Engineer: The target is a DUF2262 domain-containing protein from Bacillota, with the sequence: MSNIKYNEKEEAYELPYKLWDTSQTVRFYVESEEEIMKHLSVIAQKLAKLDGSRQHIAEQIIDDGFYEGSDAEALAKVLELRNVYVDLDDEDIVVCFETGTDDGYMKDFISVELFADMFEIIDWVNS

The starting design is a 63-residue minibinder: SSFSSSEESSFSSEEELREQLEPAVRFAMALIEEDGDDDDDESREFVYEILMYLMEIIEELLQ

The two are predicted to dock like this:
């Protein structure tokens, strides 16, 4: 048996996975476990890119005006990660997540999409 | 043995191997890393399939 479990409420498969030194529950919105296996290499590469991009994401958050501070290294150390999920868009792998911090310089968490090796900040989670 | 120069004959795609293989191994280990899964035949079969997949990646990269 794999560590993958099906979540009936979310209609998604879930996997415990360490990202940014925290245990996350990564969701996969796919039709079957076999879809995860079929795309294993690409999914692994996308999650590794997310895991290694904490500093880059902090820089982008500041550049796009979502954080009132200017120290990207300091922001990167306190950024939190949540609601990580993987979706298939016509055979393309998209990784979506929320990130932010509660230090008074950030209105809320933001939604971010990793597609085609680029991070796109979508908007405030509660906007 | 003092004949240790064979490592240099590994091809220029070492960076490609690391780039593809390391994430794949890490994700594969997350799929099978659990205390209770070693006790049934389906868990062993799943681990074997994951290992075979990893071997295929290695073979492609070493081609």
């Amino acid at each position: 048996m794999s560590n993958i479990k099906y979540n009936e409420k979310e209609e998604a498969y879930e996997l415990p996975y360490k990202l940014w030194d925290t245990s996350q529950t990564v969701r996969f919105y796919v039709e079957s476990e076999e879809e995860i296996m079929k795309h294993l290499s690409v999914i692994a590469q996308k999650l590794a890119k997310l895991d290694g991009s904490r500093q880059h994401i902090a820089e982008q958050i500041i550049d796009d005006g979502f954080y009132e501070g200017s120290d990207a290294e300091a922001l990167a150390k306190v950024l939190e990660l949540r609601n990580v999920y993987v979706d298939l868009d016509d055979e393309d792998i998209v990784v979506c997540f929320e990130t932010g911090t509660d230090d008074g310089y950030m209105k809320d968490f933001i939604s971010v999409e990793l597609f085609a090796d680029m991070f796109e900040i979508i908007d405030w989670v509660n906007s | 043995s003092s004949f240790s120069s064979s490592e240099e004959s590994s091809f220029s795609s070492e960076e490609e191997l690391r780039e593809q293989l390391e994430p794949a191994v890490r994700f594969a280990m997350a799929l099978i890393e659990e205390d209770g899964d070693d006790d049934d035949d389906e868990s062993r079969e799943f681990v074997y399939e994951i290992l075979m997949y990893l071997m295929e990646i290695i073979e492609e990269l070493l081609q």

How does it sit?

Analyst: All structures and binding effects here come from computed models, not measurements. The binder uses its second and third helices. On helix 2, F27 lies among target L15, Y17, F28, I36, L40, I43, A44 and L47, while R26 forms a salt bridge with target D51 and L31 rests on target I4 and L15. On helix 3, F46 and I50 meet target M37, and Y53 meets target L40.

Engineer: Should binder Q20→I be considered a gain-of-binding substitution?

Analyst: No, predicted binding is neutral. Glutamine and isoleucine both just graze target Q45 from helix 2, probably too lightly for the chemistry to matter. The starting design remains the template.

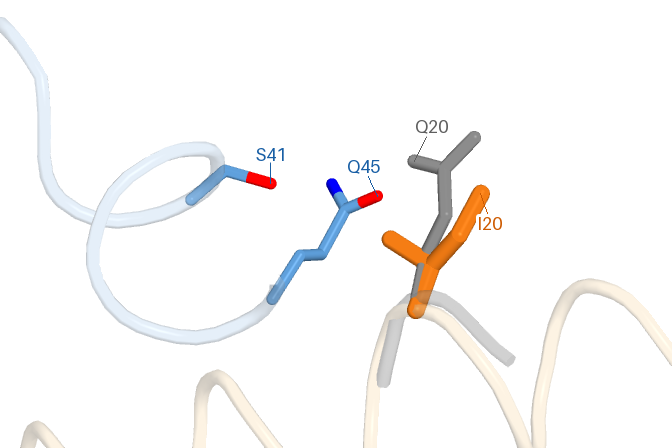
Q20→I near target S41 and Q45, with the old side chain gray, the new one orange and target residues blue. Only one of the repeated predictions is pictured each time, with dashes for its possible hydrogen bonds; the text counts only contacts that most of the models share.

Engineer: Any binding penalty from P23→A, D38→K and Y53→R together?

Analyst: None; the prediction is a bonus, and this becomes the template. A23 keeps proline's contact with target A44 but loses A48. R53 trades tyrosine's contacts with target L40 and S41 for target K38, and binder E49 now reaches target M37. Binder position 38 has no steady partner either way. Removing a proline may steady helix 2, but no substitution can be credited alone.

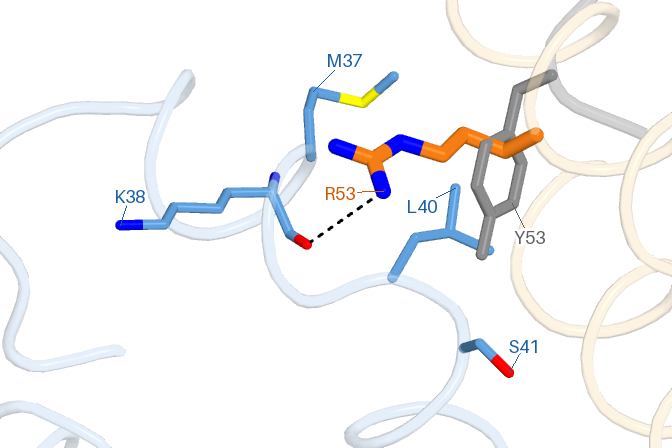
Y53→R beside target M37, K38, L40 and S41.

Engineer: Would A24→E, I32→L and E49→D make a stronger or a weaker candidate?

Analyst: Weaker, the prediction suggests. E24 gains a hydrogen bond to target S41, but L32 loses a faint touch on target M1 and N3, and the shorter D49 hardly reaches target M37. Those losses may outweigh the new bond.

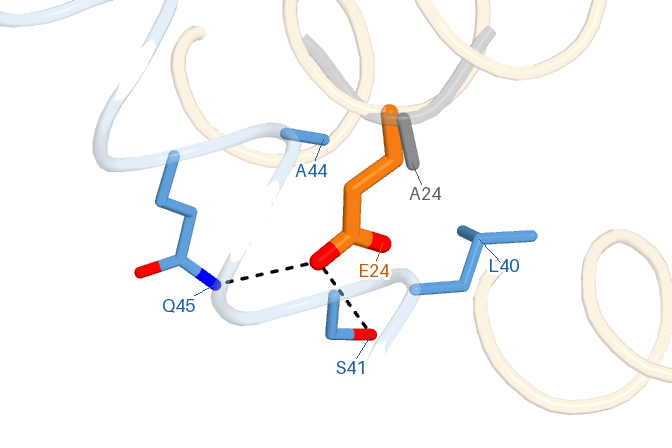
A24→E near target L40, S41, A44 and Q45.

Engineer: Does E49→V alone count as a gain?

Analyst: No, computed binding is about level, and the template stays. Valine lies against target M37 as glutamate does, so that contact apparently needs no charge.

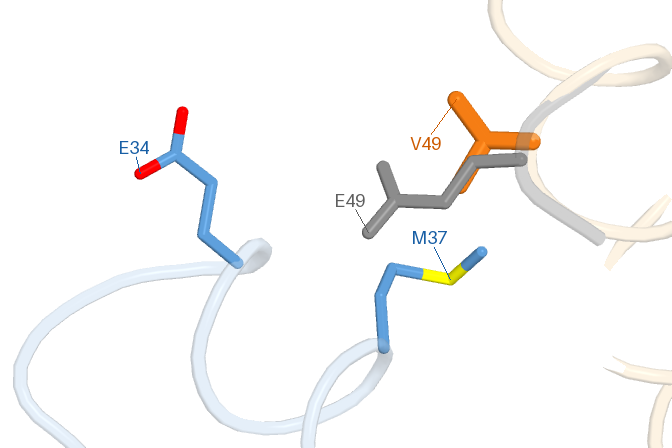
E49→V beside target E34 and M37.

Engineer: Is there a penalty for D35→A?

Analyst: None; it brings a large predicted bonus and becomes the template. On helix 2, aspartate has no steady partner, whereas alanine settles against target N3, and the pose shifts. Binder F27 gains a backbone hydrogen bond to target Y17, L31 reaches target I36, and binder E34 reaches target I4. Binder L31's backbone bond and E33's contact with target N3 go, as does F46's contact with target S2. A small, uncharged side chain plausibly lets the helix seat better.

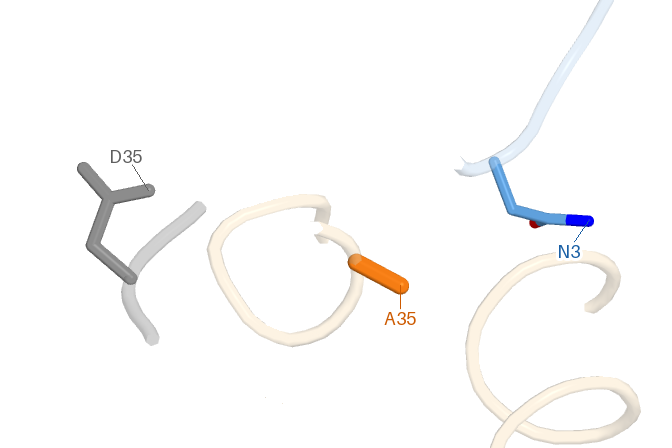
D35→A beside target N3, with the old binder laid onto the new pose.

Engineer: Stronger or weaker with F27→W?

Analyst: Far weaker, by prediction. Tryptophan occupies the same hydrophobic pocket but loses target I36 and the backbone bond to Y17. Binder L31, E34 and F46 each lose a contact too, suggesting that the larger ring disturbs the whole fit.

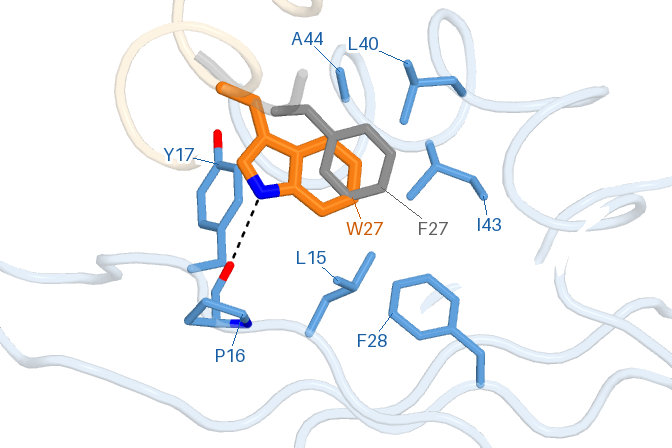
F27→W among target L15, Y17, F28, L40, I43 and A44.

Engineer: Should F27→S be considered a gain?

Analyst: No, it loses predicted binding heavily, and no reliable pose emerges. A small polar serine would leave the pocket largely empty. Taken with tryptophan, this suggests that the pocket needs filling, but within a size limit.

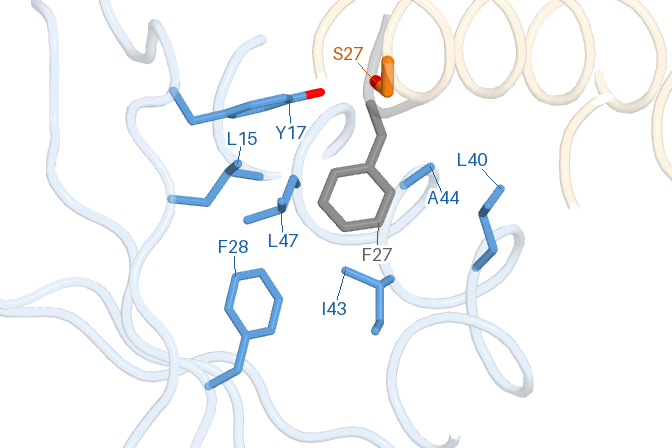
F27→S, laid onto the template's pose, among target L15, Y17, F28, L40 and L47.

Engineer: Any penalty from A35→K, K38→H and I57→S?

Analyst: Yes, a predicted penalty. K35 still meets target N3, and position 57 remains marginal. H38 lacks the hydrogen bond that the template's lysine makes to the backbone of target S2. Binder L31 also loses target I36, binder E34 loses target I4, and F46 loses target E33. Either extra bulk at 35 or shorter reach at 38 could be responsible.

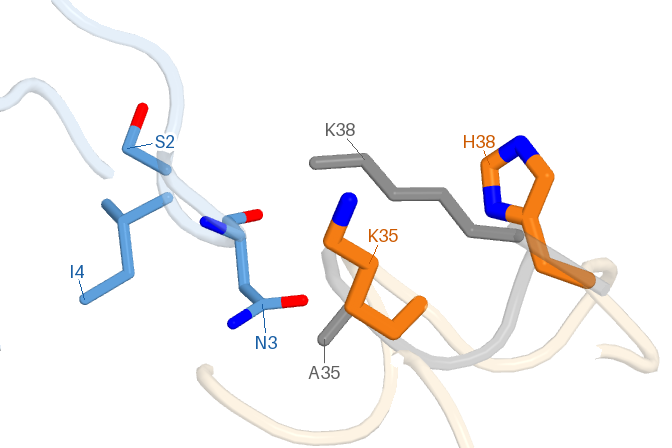
A35→K and K38→H near target S2, N3 and I4.

Engineer: On the current template, is Q20→I stronger or weaker?

Analyst: Neither; it is again predicted to be equivalent and is not kept. Both side chains now rest properly against target Q45, so even this closer contact seems indifferent to the swap.

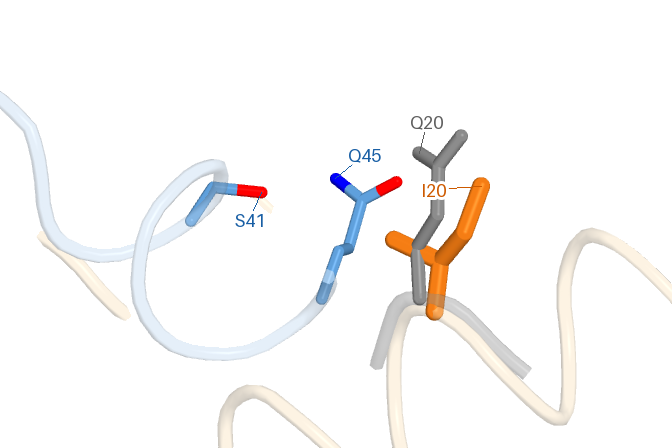
Q20→I near target S41 and Q45.

Engineer: Do A30→L, E34→M and K38→L add up to a gain?

Analyst: No, the predicted loss is large, with no dependable pose. In the template, A30 sits against target L15 and Y17, and binder E34 against target I4, L15 and P16. Leucine may crowd position 30, and at 38 it cannot supply lysine's side-chain hydrogen bond. More hydrophobic surface does not ensure a better fit.

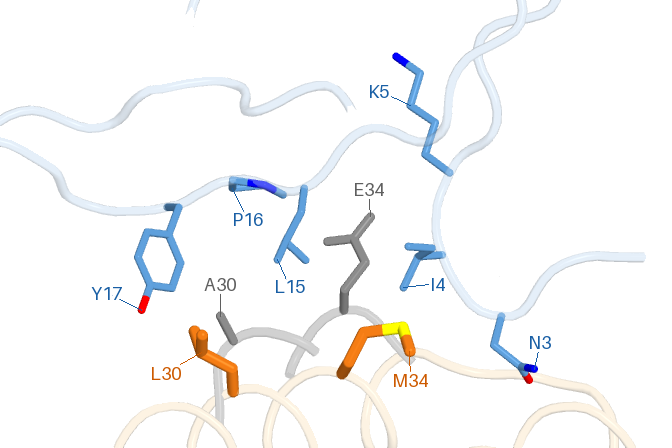
A30→L and E34→M, laid onto the template's pose, near target I4, L15, P16 and Y17.

Engineer: Any binding cost to F3→A, L31→W and I50→Y?

Analyst: Yes, a large one in the model. Binder position 3 is in a loop with no steady target contact. W31 swaps target L15 for E33, and Y50 adds target L40 to M37. Meanwhile F27 loses its backbone bond to target Y17, and F46 loses target I4. The two big rings may push their neighbors out of place.

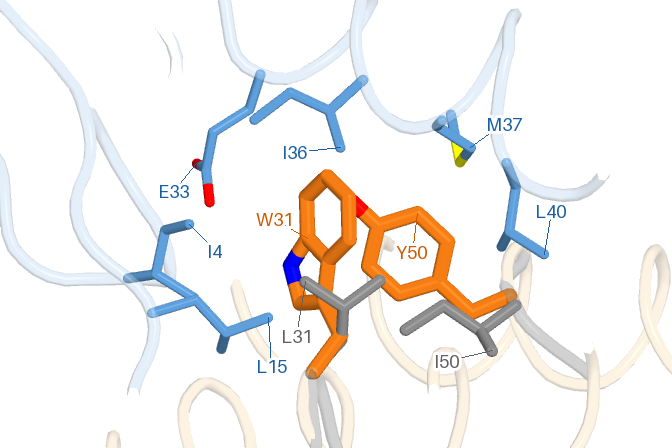
L31→W and I50→Y near target I4, L15, E33, I36, M37 and L40.

Engineer: Would Y48→E be a stronger or a weaker candidate?

Analyst: Neither; the predictions are about equal, so the template stands. Although position 48 is on helix 3, neither side chain engages the target, which probably explains the tolerance.

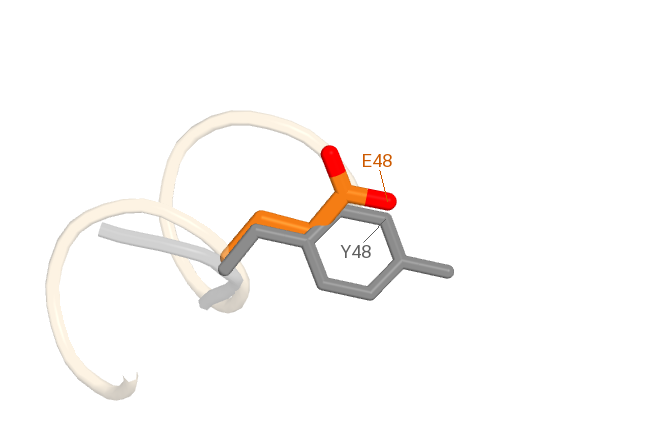
Y48→E, with no target residue close enough to draw.

Engineer: Is A23→V with L31→F and F46→M a gain-of-binding design?

Analyst: No, predicted binding falls sharply, and the pose is uncertain. Three contact points change at once: A23 against target A44, L31 against target I4, L15 and I36, and F46 against target N3, I4, E33 and M37. An aromatic at 31 again accompanies a large loss, though again with other substitutions.

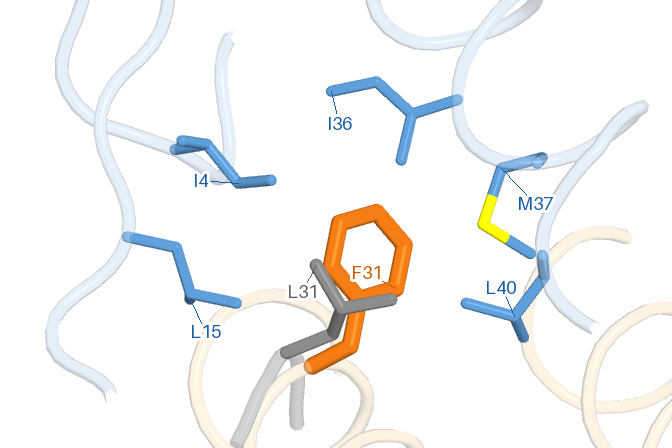
L31→F near target I4, L15, I36, M37 and L40.

Engineer: Any penalty from Q20→T, F46→S and R53→D?

Analyst: Yes, a heavy predicted penalty. T20 still meets target Q45. S46 hydrogen-bonds to target N3 but gives up the ring's broad packing. D53 only brushes target M37, whereas the template's arginine lies against it and bonds to its backbone. Binder E49 loses that methionine too, so helix 3 seems to lose much of its grip.

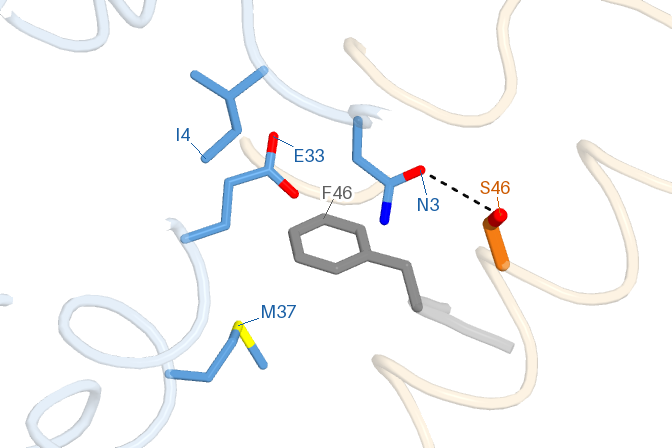
F46→S near target N3, I4, E33 and M37.

Engineer: And F46→I alone, stronger or weaker?

Analyst: Weaker, as modelled. Isoleucine keeps target N3 but loses I4, E33 and M37. Hydrophobicity alone seems insufficient here; the ring's reach probably bridges the target's N-terminal loop and its helix.

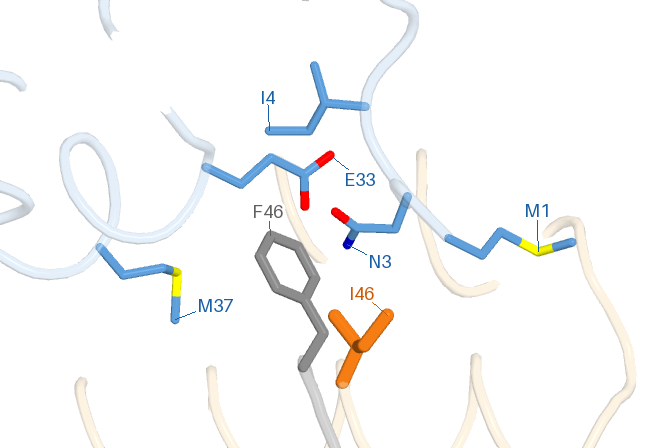
F46→I near target M1, N3, I4, E33 and M37.

Engineer: Should S4→A be considered a gain?

Analyst: No, expected binding is neutral, and the template is unchanged. This binder loop position has no lasting target contact with either residue.

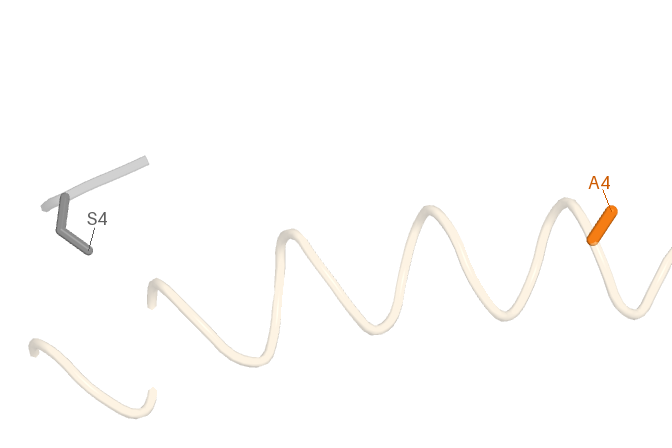
S4→A, with the old binder laid onto the new pose and no target residue close enough to draw.

Engineer: Is there a penalty for A24→R, A30→E and E34→R?

Analyst: Yes, a large computed one. R24 gains a hydrogen bond to target S41, but binder Q20 and A23 lose target Q45 and A44. E30 puts a charge against target L15 and Y17, and R34 loses target I4. Longer side chains at 24 and 30 may prop helix 2 away from the surface.

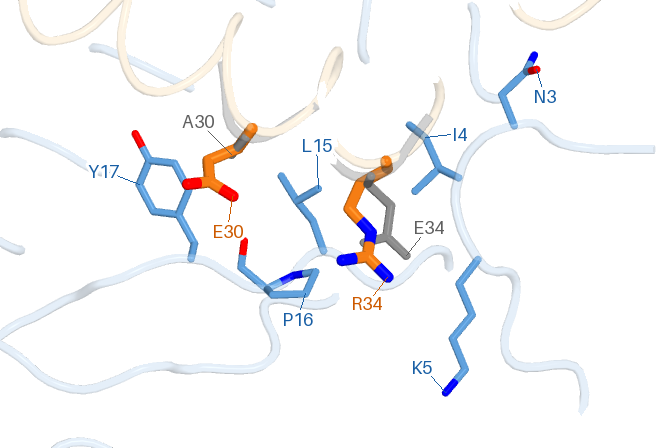
A30→E and E34→R near target I4, L15, P16 and Y17.

Engineer: Stronger or weaker with R26→E, A30→M and F46→G?

Analyst: Much weaker, according to the prediction, and no credible pose is found. E26 would replace the salt bridge to target D51 with like charges, methionine adds bulk at 30, and glycine removes the ring at 46. Any of these could contribute.

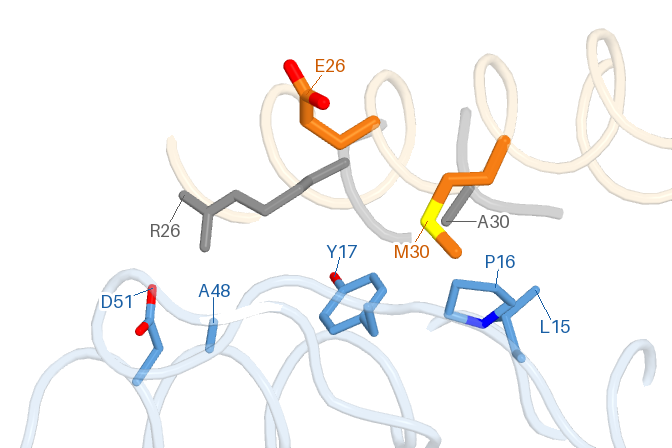
R26→E and A30→M, laid onto the template's pose, near target L15, Y17 and D51.

Engineer: Should S12→M, E49→R and I50→V be considered a gain-of-binding design?

Analyst: Yes, it gains predicted binding and becomes the template. Binder E49 sits near the like charge of target E34, whereas R49 forms a salt bridge with it. V50 keeps target M37, and loop position 12 has no steady contact. Binder Q20 also gains a hydrogen bond to target Q45, and R53 one to the backbone of target K38. The salt bridge is a plausible cause, since merely removing the charge with valine is neutral on an earlier template, but arginine is never tested alone.

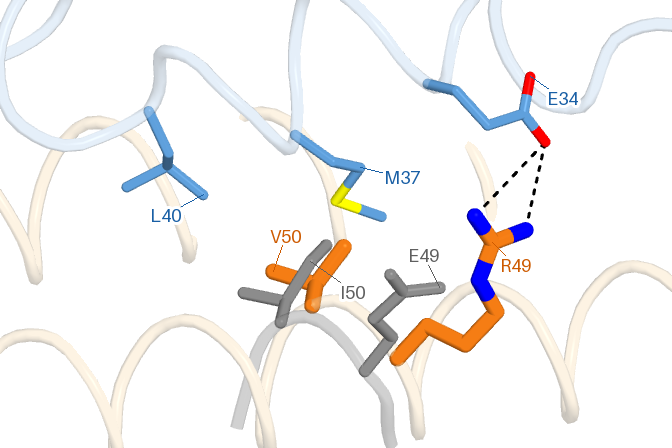
E49→R and I50→V near target E34, M37 and L40.

Engineer: Which design is best overall?

Analyst: That one, with a confidently modelled interface and far better predicted binding than the start. It carries S12→M, P23→A, D35→A, D38→K, E49→R, I50→V and Y53→R: SSFSSSEESSFMSEEELREQLEAAVRFAMALIEEAGDKDDDESREFVYRVLMRLMEIIEELLQ

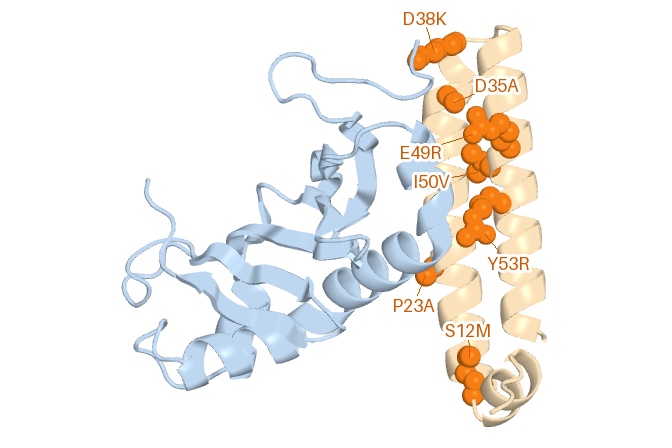
The final complex, with the target pale blue, the binder pale orange and side chains that differ from the start as orange spheres.

Engineer: So what does this target want from a binder?

Analyst: The predictions favor phenylalanine at binder 27, filling the pocket around target L15, Y17, F28 and L40, and another at 46, spanning target I4 and M37. They favor alanine at 35, against target N3. Single substitutions support all three.

Evidence from combined substitutions is less certain. It favors alanine at binder 23 and 30, leucine at 31, glutamate lying along target I4, L15 and P16 at 34, and a modest aliphatic at 50. Long, positive side chains suit the edges: R26 against target Y17, K38 reaching the backbone of target S2 and N3, R49 pairing with target E34, and R53 bonding to the backbone of target M37 and K38. Binder positions 4, 20 and 48 tolerate the swaps tried.

The predictions argue against tryptophan or serine at 27, dropping the ring at 46 and aspartate at 35. More tentatively, they advise avoiding added bulk at 24, 30 and 31, and acidic side chains facing target E34 or D51.